Target: S4 domain protein from Eubacteriales; the sequence may be just one domain of it.
Target sequence: MKEVKRVFIDTDFIKLDNLLKLGGIVQTGGQAKVMIQNGEVTLNGYTCEMRNKKIKNGDKVETPNHIIEVYYK
Starting antibody, VH then VL: VH: EVQLVESGGGLVQPGGSLRLSCSASGFTFSKHAMHWVRQVPGKGLVWISFTSNLGSNTAYADSVRGRFIISRDNAKNTLYLEMNNLRGEDTAVYYCARKVHGLDDWGQGTLVTVSS VL: DIQLTQSPDSLAVSLGERATINCKSSQSDPDVDDGDKIFNWYQQRPGQPPRLLIHWVSNRASGVPDRFSGSGFGTDFTLTITSLQAEDVAIYYCQQGYKSIRTFGQGTKLEIK

Co-folded model of the target and the binder:
């Protein structure tokens, strides 16, 4: 049902709010903050409300309409 | 002014069911996650459940998982807690609360008494 | 899973003096910097619903006097009330969010000495 997006990073991690922007889920950091802090985002099956959470290779982030799979380049 | 008004509390027998409502006004309801918290009179606060602002994610305390169902109707500005298979330990004042930075706004609570 | 232990369970402090309430969490998240953790403090006066005092470890909620402050690192968190006032008589609760769960501490009763 949800669209799967694969995001490739060339660093050890990316912060959750930046991941949502890089993946095209939101356009601004403010939009990311609202979505995250209102509990609409899960990390590996658990709700994550911390916009600065470090997301790493192999992590799976889910939003209302998308699944983001994170991979190291 | 933010207002949260709980209703639906009362006396119920063990094994019974109740549905609590929380009517919200003074803010854009659909932009905020909502929580239920309970408190046995004279005791501490116990978190029960939350639902995200769109209702896409929920979570429950272990003590209520499988018996309680949180839901929201954003068109009616109302939060719900369906409580099934009630037990004596569920006797408490139930608060709804609005998440902004923490649980920033609270209702006055509704008393649920589970007794035979 | 998460346990929050407050200390002390109760304390009595003279007007104008300093009160310190500690809260220890049973777990820490290494992937979140200390200041970005979901850790809050609430005040509950007799007969009233709880009131948010501090959110995100150290940020005062709207309308909260600056005599209230919060701090914390790792698993150890502190609420400090300077220049204690009569209206500060209440029960104080810490709260932590982790994964999908919220947990309250057991509460600390603050009285005037």
């Amino acid at each position: 049902m949800k669209e799967v997006k694969r995001v490739f990073i060339d660093t050890d991690f990316i912060k959750l709010d930046n991941l949502l922007k890089l993946g095209g889920i939101v356009q601004t950091g403010g939009q990311a903050k609202v979505m995250i802090q209102n509990g609409e985002v899960t990390l590996n099956g658990y709700t994550c409300e911390m916009r600065n959470k470090k997301i790493k290779n192999g992590d799976k982030v889910e939003t209302p309409n998308h699944i983001i799979e994170v991979y190291y380049k | 002014e933010v207002q949260l008004v709980e209703s639906g509390g009362g006396l119920v027998q063990p094994g019974g069911s109740l549905r609590l409502s929380c009517s919200a006004s003074g803010f854009t309801f659909s932009k905020h996650a909502m929580h239920w918290v309970r408190q046995v009179p004279g005791k501490g606060l116990v978190w029960i459940s939350f639902t995200s602002n769109l209702g896409s994610n929920t979570a429950y305390a272990d003590s209520v998982r499988g018996r309680f169902i949180i839901s929201r109707d954003n068109a009616k500005n109302t939060l719900y807690l369906e409580m099934n298979n009630l037990r004596g330990e569920d006797t408490a004042v139930y608060y709804c609360a609005r998440k902004v930075h923490g649980l920033d706004d609270w209702g006055q609570g509704t008393l649920v008494t589970v007794s035979s | 899973d998460i346990q929050l232990t407050q200390s002390p369970d109760s304390l009595a402090v003279s007007l104008g003096e300093r009160a310190t309430i500690n809260c220890k969490s049973s777990q820490s998240d290494p992937d979140v910097d200390d200041g970005d953790k979901i850790f809050n403090w609430y005040q509950q006066r007799p007969g009233q619903p709880p009131r948010l005092l501090i959110h995100w470890v150290s940020n005062r909620a709207s309308g909260v006097p600056d005599r209230f402050s919060g701090s914390g690192f790792g698993t150890d968190f502190t609420l400090t009330i300077t220049s204690l006032q009569a209206e500060d008589v209440a029960i104080y609760y810490c709260q932590q969010g982790y994964k999908s769960i919220r947990t309250f501490g057991q509460g600390t009763k603050l009285e005037i000495k």
Everything below about structure or binding is a model's prediction, and no experiment has checked any of it. Residues are numbered sequentially along each chain as shown.

The first mutant carries three mutations: VH serine 52 to glycine, VL aspartate 36 to lysine and VL serine 100 to arginine. In the starting design, VH Ser52 (CDR-H2) packs against the target's Gly39 and Glu40 and hydrogen-bonds to Glu40. VL Asp36 (CDR-L1) packs on and hydrogen-bonds to the target's Asn52, and the side chain of VL Ser100 (CDR-L3) hydrogen-bonds to the backbone of Thr47. The mutant ranks far lower than the start, which remains the running best. The model can't place the mutated complex reliably, so there are no new contacts to read. One plausible contributor is charge: Lys36 puts a positive side chain in a region of the target that already holds Lys53 and Lys54. With three mutations together, though, the blame can't be divided.

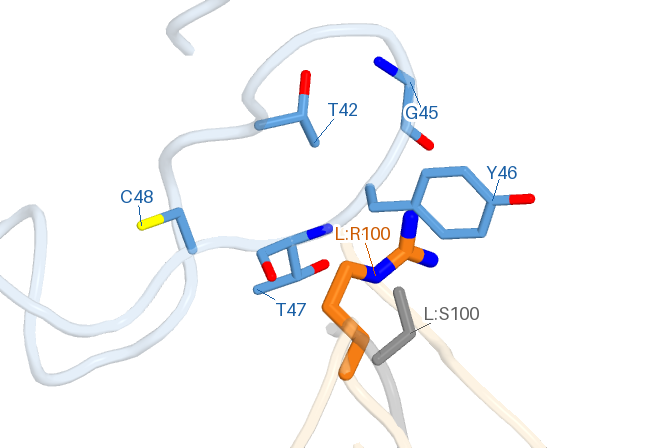
VL serine 100 to arginine, laid onto the earlier design's pose, with the old side chain in gray, the new one in orange and the target's Thr42, Gly45, Tyr46, Thr47 and Cys48 in blue. These views use one predicted model apiece and draw its polar contacts as dashes; the description keeps to bonds found in a majority of the models.

Now take VL serine 100 to arginine by itself on the starting design. The residue being replaced is the small CDR-L3 serine that hydrogen-bonds to the backbone of the target's Thr47. Alone, the mutation still underperforms in silico, and the start stays the running best. Again the predicted pose is too uncertain to say what Arg100 touches. Size is the likely problem, since arginine is much longer than serine and this spot lies close to the target's backbone.

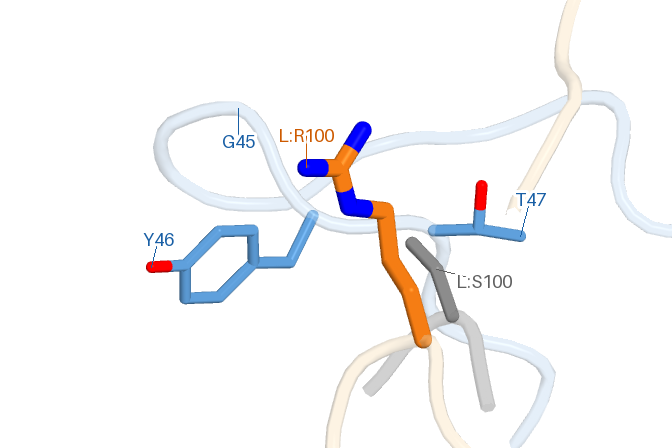
VL serine 100 to arginine on its own, near the target's Gly45, Tyr46 and Thr47.

VL arginine 102 to tyrosine is also in CDR-L3. Arg102 forms a salt bridge with the target's Glu49, so this mutation gives up a pairing of opposite charges. It is predicted to boost binding, and the mutant becomes the running best, with Tyr102 carried forward. The tyrosine hydrogen-bonds to Glu49 and also packs against it. An aromatic ring with a hydroxyl can do both jobs, which may make up for the lost charge pair.

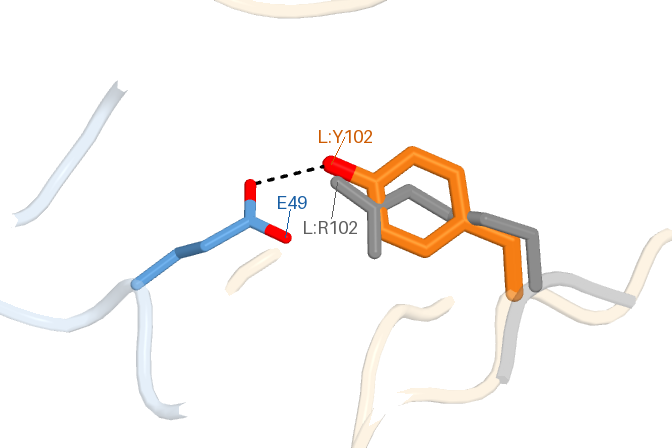
VL arginine 102 to tyrosine, facing the target's Glu49.

On that background, VH serine 52 to histidine returns to CDR-H2, where Ser52 packs on the target's Gly39 and Glu40 and hydrogen-bonds to Glu40. The predicted effect is strongly negative, and the running best does not change. No dependable pose comes out for His52. Histidine can hydrogen-bond too, so losing polarity is a poor explanation; its larger ring is the more likely trouble in a place that suits serine.

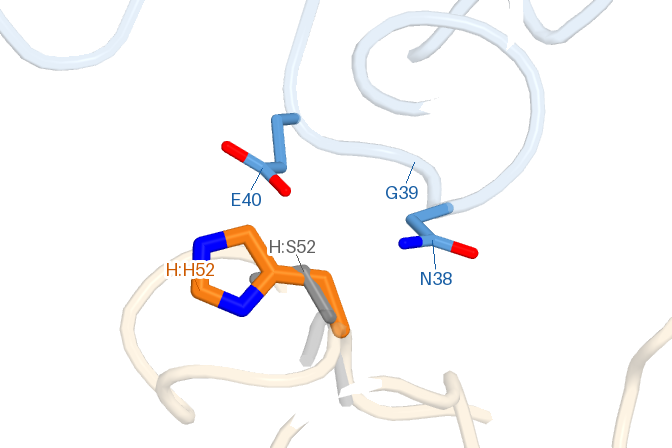
VH serine 52 to histidine, near the target's Asn38, Gly39 and Glu40.

VL tyrosine 102 to leucine tests the newly adopted residue, which both hydrogen-bonds to and packs on the target's Glu49. This mutant ranks far lower, and Tyr102 stays. Leu102 keeps no lasting contact with the target. That makes sense for a greasy side chain that can't hydrogen-bond, set opposite a charged glutamate.

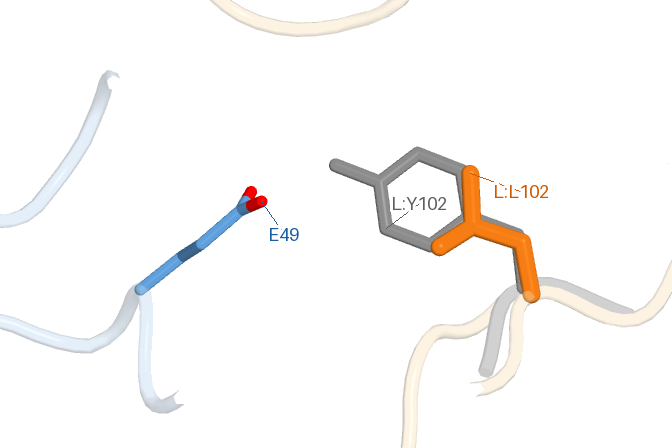
VL tyrosine 102 to leucine, facing the target's Glu49.

Another mutant combines VH serine 52 to asparagine, VL serine 100 to methionine and VL tyrosine 102 to alanine. Before the change, VH Ser52 contacts Gly39 and Glu40 of the target, and VL Tyr102 holds Glu49. VL Ser100 pairs backbone to backbone with Thr47, while its side chain hydrogen-bonds to both the backbone and the side chain of that threonine. In silico the triple mutant underperforms by a wide margin, and the running best is kept. Its pose is not reliable at any of the three positions. Alanine can't supply the ring or hydroxyl of Tyr102, which probably hurts, but the separate contributions remain unknown.

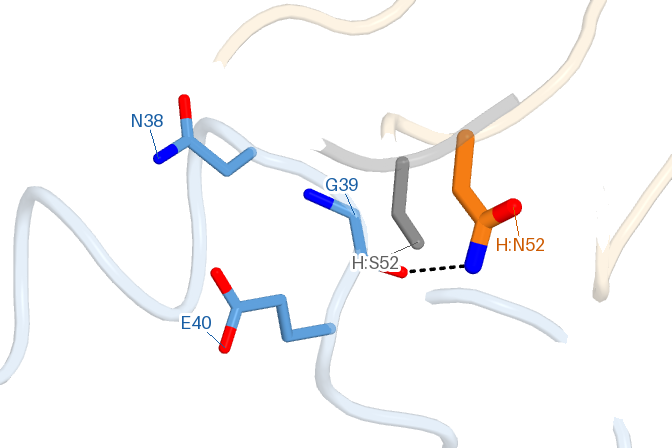
VH serine 52 to asparagine, near the target's Asn38, Gly39 and Glu40.

VL lysine 99 to tryptophan sits next door in CDR-L3, where Lys99 packs on the target's Tyr46. An aromatic residue beside a tyrosine looks attractive on paper. The mutant nevertheless ranks lower, and Lys99 is retained. Trp99 does still pack on Tyr46, but the neighboring VL Ser100 loses its hydrogen bond to the side chain of Thr47. The bulky indole may be disturbing the loop around it.

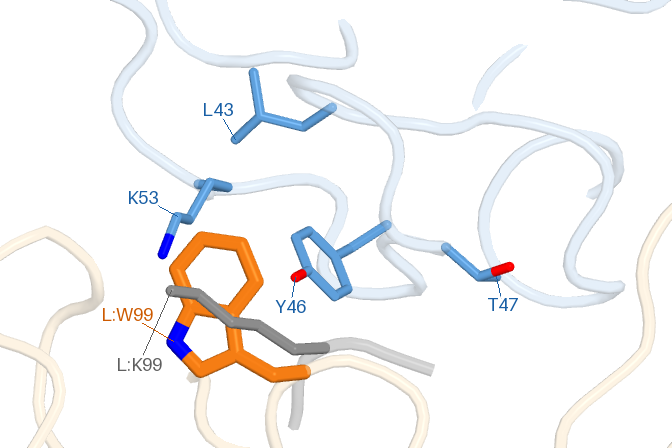
VL lysine 99 to tryptophan, near the target's Leu43, Tyr46, Thr47 and Lys53.

Three CDR-H2 mutations come together here: VH phenylalanine 50 to glutamine, VH serine 52 to arginine and VH asparagine 53 to glutamate. Phe50 packs on the target's Thr47, and Ser52 packs on Gly39 and Glu40 with a hydrogen bond to Glu40. Asn53 packs on Asn38 and Glu40, and its backbone hydrogen-bonds to Glu40. The combination is predicted to diminish binding severely, so none of it is carried forward. The model offers no trustworthy pose for the new residues. Glu53 would bring a negative charge near the target's own Glu40, a likely source of repulsion, but nothing here isolates it from the other two.

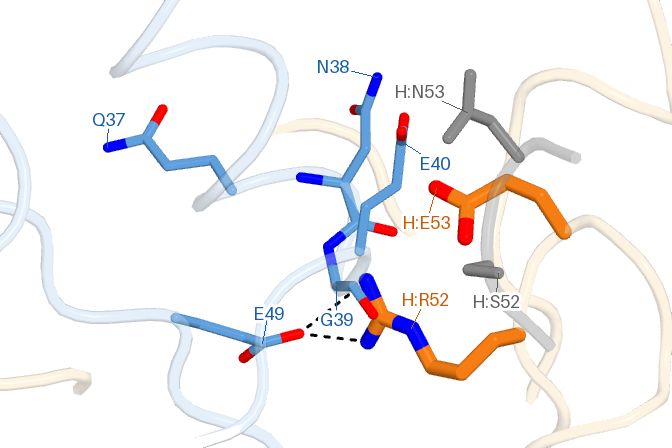
VH serine 52 to arginine and VH asparagine 53 to glutamate, near the target's Gln37, Asn38, Gly39, Glu40 and Glu49.

VL serine 100 to asparagine is a gentler change at a familiar position: the side chain stays polar and grows only modestly. Ser100 makes the backbone pairing and side-chain hydrogen bonds to Thr47 described above. The predicted effect is negative, and serine stays in the running best. Asn100 keeps both side-chain hydrogen bonds and packs on Tyr46 and Thr47, yet the backbone pairing disappears and VL Tyr102 no longer packs on Glu49. Even this small increase in size may shift the loop.

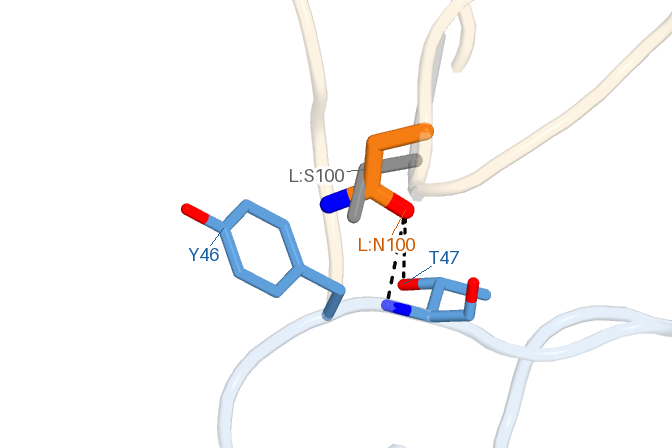
VL serine 100 to asparagine, near the target's Tyr46 and Thr47.

With VL aspartate 31 to glutamate, the charge is unchanged and the side chain is one carbon longer. Asp31, in CDR-L1, packs on the target's Lys53, pairs backbone to backbone with Lys54 and forms a salt bridge with Lys56. The mutant ranks lower, leaving Asp31 in place. Glu31 reproduces all three contacts, but nearby VL Asp33 loses its salt bridge with Lys54. The extra length may upset how this acidic loop meets the lysines.

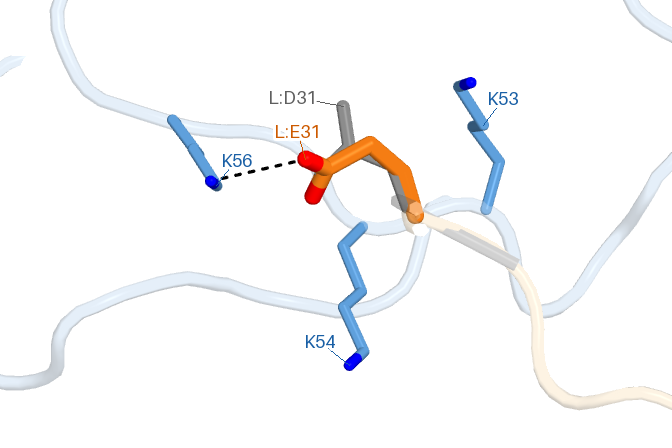
VL aspartate 31 to glutamate, near the target's Lys53, Lys54 and Lys56.

VL valine 32 to tryptophan enlarges the neighboring CDR-L1 residue, which packs on the target's Met50 and Lys53. It underperforms the running best, which keeps Val32. Trp32 makes only slight contact with Met50 and Lys53. Around it, VL Asp29 loses its salt bridge with Lys53, VL Asp31 its backbone pairing with Lys54, and VL Asp36 its packing on Asn52. Tryptophan is probably too large to sit here without displacing the loop.

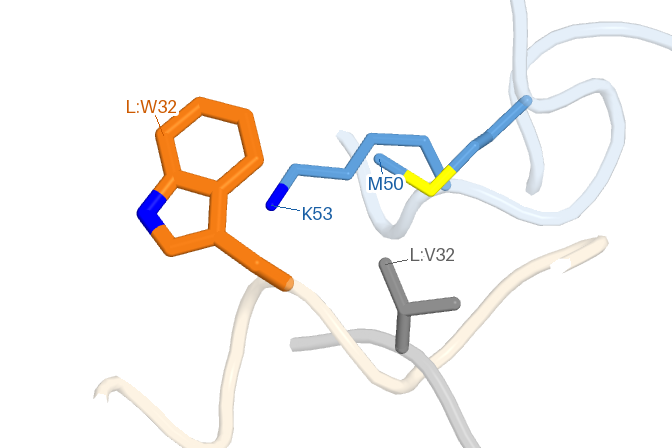
VL valine 32 to tryptophan, with the old binder laid onto the new pose, near the target's Met50 and Lys53.

VH alanine 33 to asparagine is in CDR-H1. Ala33 packs on the target's Asn38, and its backbone hydrogen-bonds to the same residue. The mutant ranks lower, and alanine stays. Asn33 still packs on Asn38 and gains a hydrogen bond to Glu49, but its backbone bond to Asn38 is gone. So are the backbone hydrogen bonds from VH Lys31 to Asn38 and from VH Asn53 to Glu40, along with VH Ser52's packing on Glu40. One new polar contact seems a poor trade for those losses, perhaps because the larger side chain pushes the loops away.

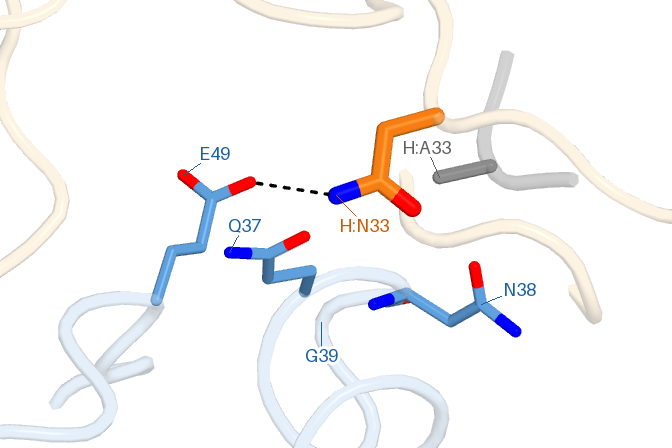
VH alanine 33 to asparagine, near the target's Gln37, Asn38, Gly39 and Glu49.

VH asparagine 53 to leucine swaps a polar CDR-H2 side chain for a greasy one. Asn53 packs on the target's Asn38 and Glu40, and its backbone hydrogen-bonds to Glu40. This time the predicted effect is positive: the mutant becomes the running best, and Leu53 is carried forward. Leu53 makes the same listed contacts, while VH Lys31 loses its backbone hydrogen bond to Asn38 and VH Ser52 loses its packing on Gly39 and Glu40. The contacts therefore don't explain the gain. They do show that the hydrogen bond here comes from the backbone, so it doesn't require asparagine's side chain.

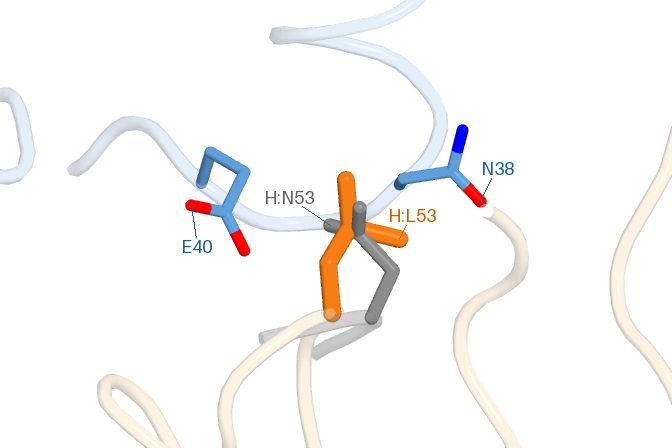
VH asparagine 53 to leucine, near the target's Asn38 and Glu40.

VL aspartate 36 to phenylalanine revisits CDR-L1, where Asp36 packs on and hydrogen-bonds to the target's Asn52. The mutant ranks lower than the running best, so Asp36 remains. Phe36 still packs on Asn52 but loses the hydrogen bond. That fits the chemistry, since phenylalanine's side chain offers no polar group to an asparagine that can use one.

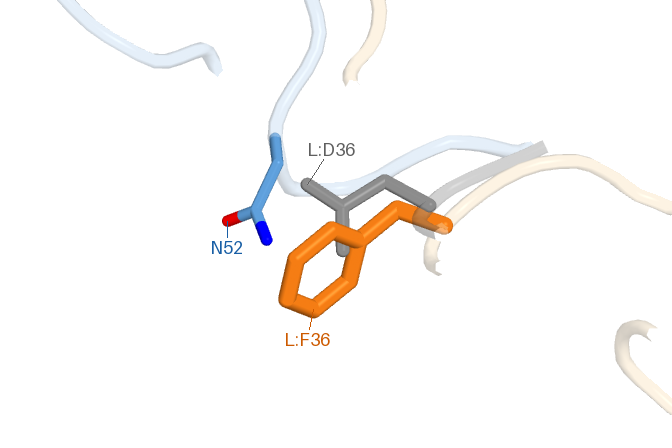
VL aspartate 36 to phenylalanine, near the target's Asn52.

The next mutant joins VH leucine 54 to alanine, VL valine 32 to phenylalanine and VL serine 100 to glycine. Leu54, in CDR-H2, makes only marginal contact with the target's Glu40. Val32 packs on Met50 and Lys53, and Ser100 has its several hydrogen bonds to Thr47. The triple mutant outperforms the running best in silico and replaces it, with all three mutations carried forward. Ala54 touches Glu40 as lightly as leucine did, Phe32 has no lasting contact, and Gly100 only brushes Thr47. Elsewhere in CDR-L1, VL Asp34 packs on Lys53 and forms a salt bridge with it, and the backbone of VL Asp31 hydrogen-bonds to Lys53. In exchange, Asp29 loses its salt bridge with Lys53, and Asp31 loses its packing there and its backbone pairing with Lys54. The new acid-lysine pairing may help, but no single mutation can be credited.

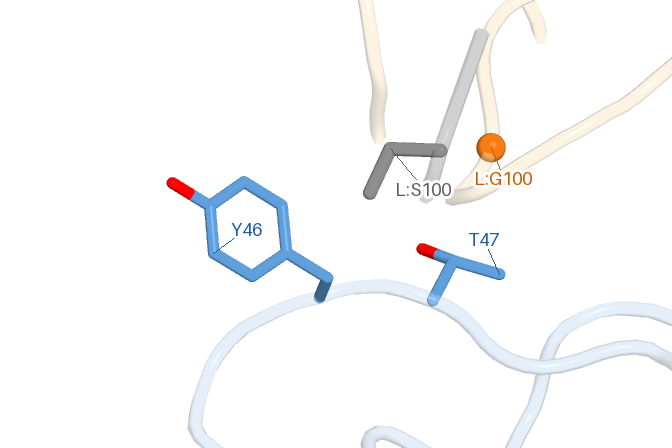
VL serine 100 to glycine, near the target's Tyr46 and Thr47.

That triple mutant is the overall best. It carries VH Leu53 and Ala54 with VL Phe32, Gly100 and Tyr102, and it ranks far higher than the start, with a confidently predicted interface.
Best design, VH then VL: VH: EVQLVESGGGLVQPGGSLRLSCSASGFTFSKHAMHWVRQVPGKGLVWISFTSLAGSNTAYADSVRGRFIISRDNAKNTLYLEMNNLRGEDTAVYYCARKVHGLDDWGQGTLVTVSS VL: DIQLTQSPDSLAVSLGERATINCKSSQSDPDFDDGDKIFNWYQQRPGQPPRLLIHWVSNRASGVPDRFSGSGFGTDFTLTITSLQAEDVAIYYCQQGYKGIYTFGQGTKLEIK

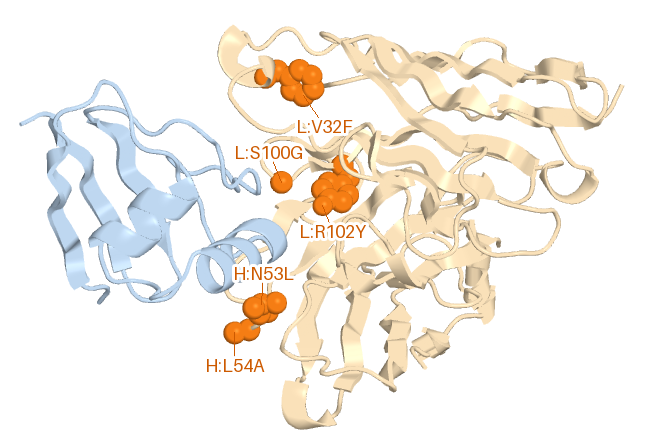
The whole final complex, with the target in pale blue, the binder in pale orange and the side chains that differ from the start as orange spheres.

What does this target want from a binder? On the VH side, the predictions favor a compact fit around Gln37 to Glu40. Keep alanine at 33, where asparagine ranks lower. Keep serine at 52, where it hydrogen-bonds to Glu40: histidine alone fares far worse, and glycine, asparagine and arginine appear only in losing combinations. Leucine is favored at 53, though the contacts don't say why; glutamate there was tried only in a losing group.

On the VL side, position 102 gives the clearest lesson. Tyrosine, which can both pack on and hydrogen-bond to Glu49, is favored over arginine and strongly over leucine. Keep aspartate at 36 for Asn52, and acidic residues in CDR-L1 for the lysines at 53 and 54, bearing in mind that aspartate and glutamate aren't interchangeable at 31. Lysine is preferred to tryptophan at 99. At 100, stay small: arginine and asparagine each rank lower alone, while glycine is accepted within a winning trio, even though it gives up serine's hydrogen bonds. Avoid tryptophan at 32; phenylalanine is tolerated in that same trio, but its own effect is unknown. Overall, the predictions favor small residues where the loops run close to the target, acids facing its lysines, and a tyrosine on Glu49.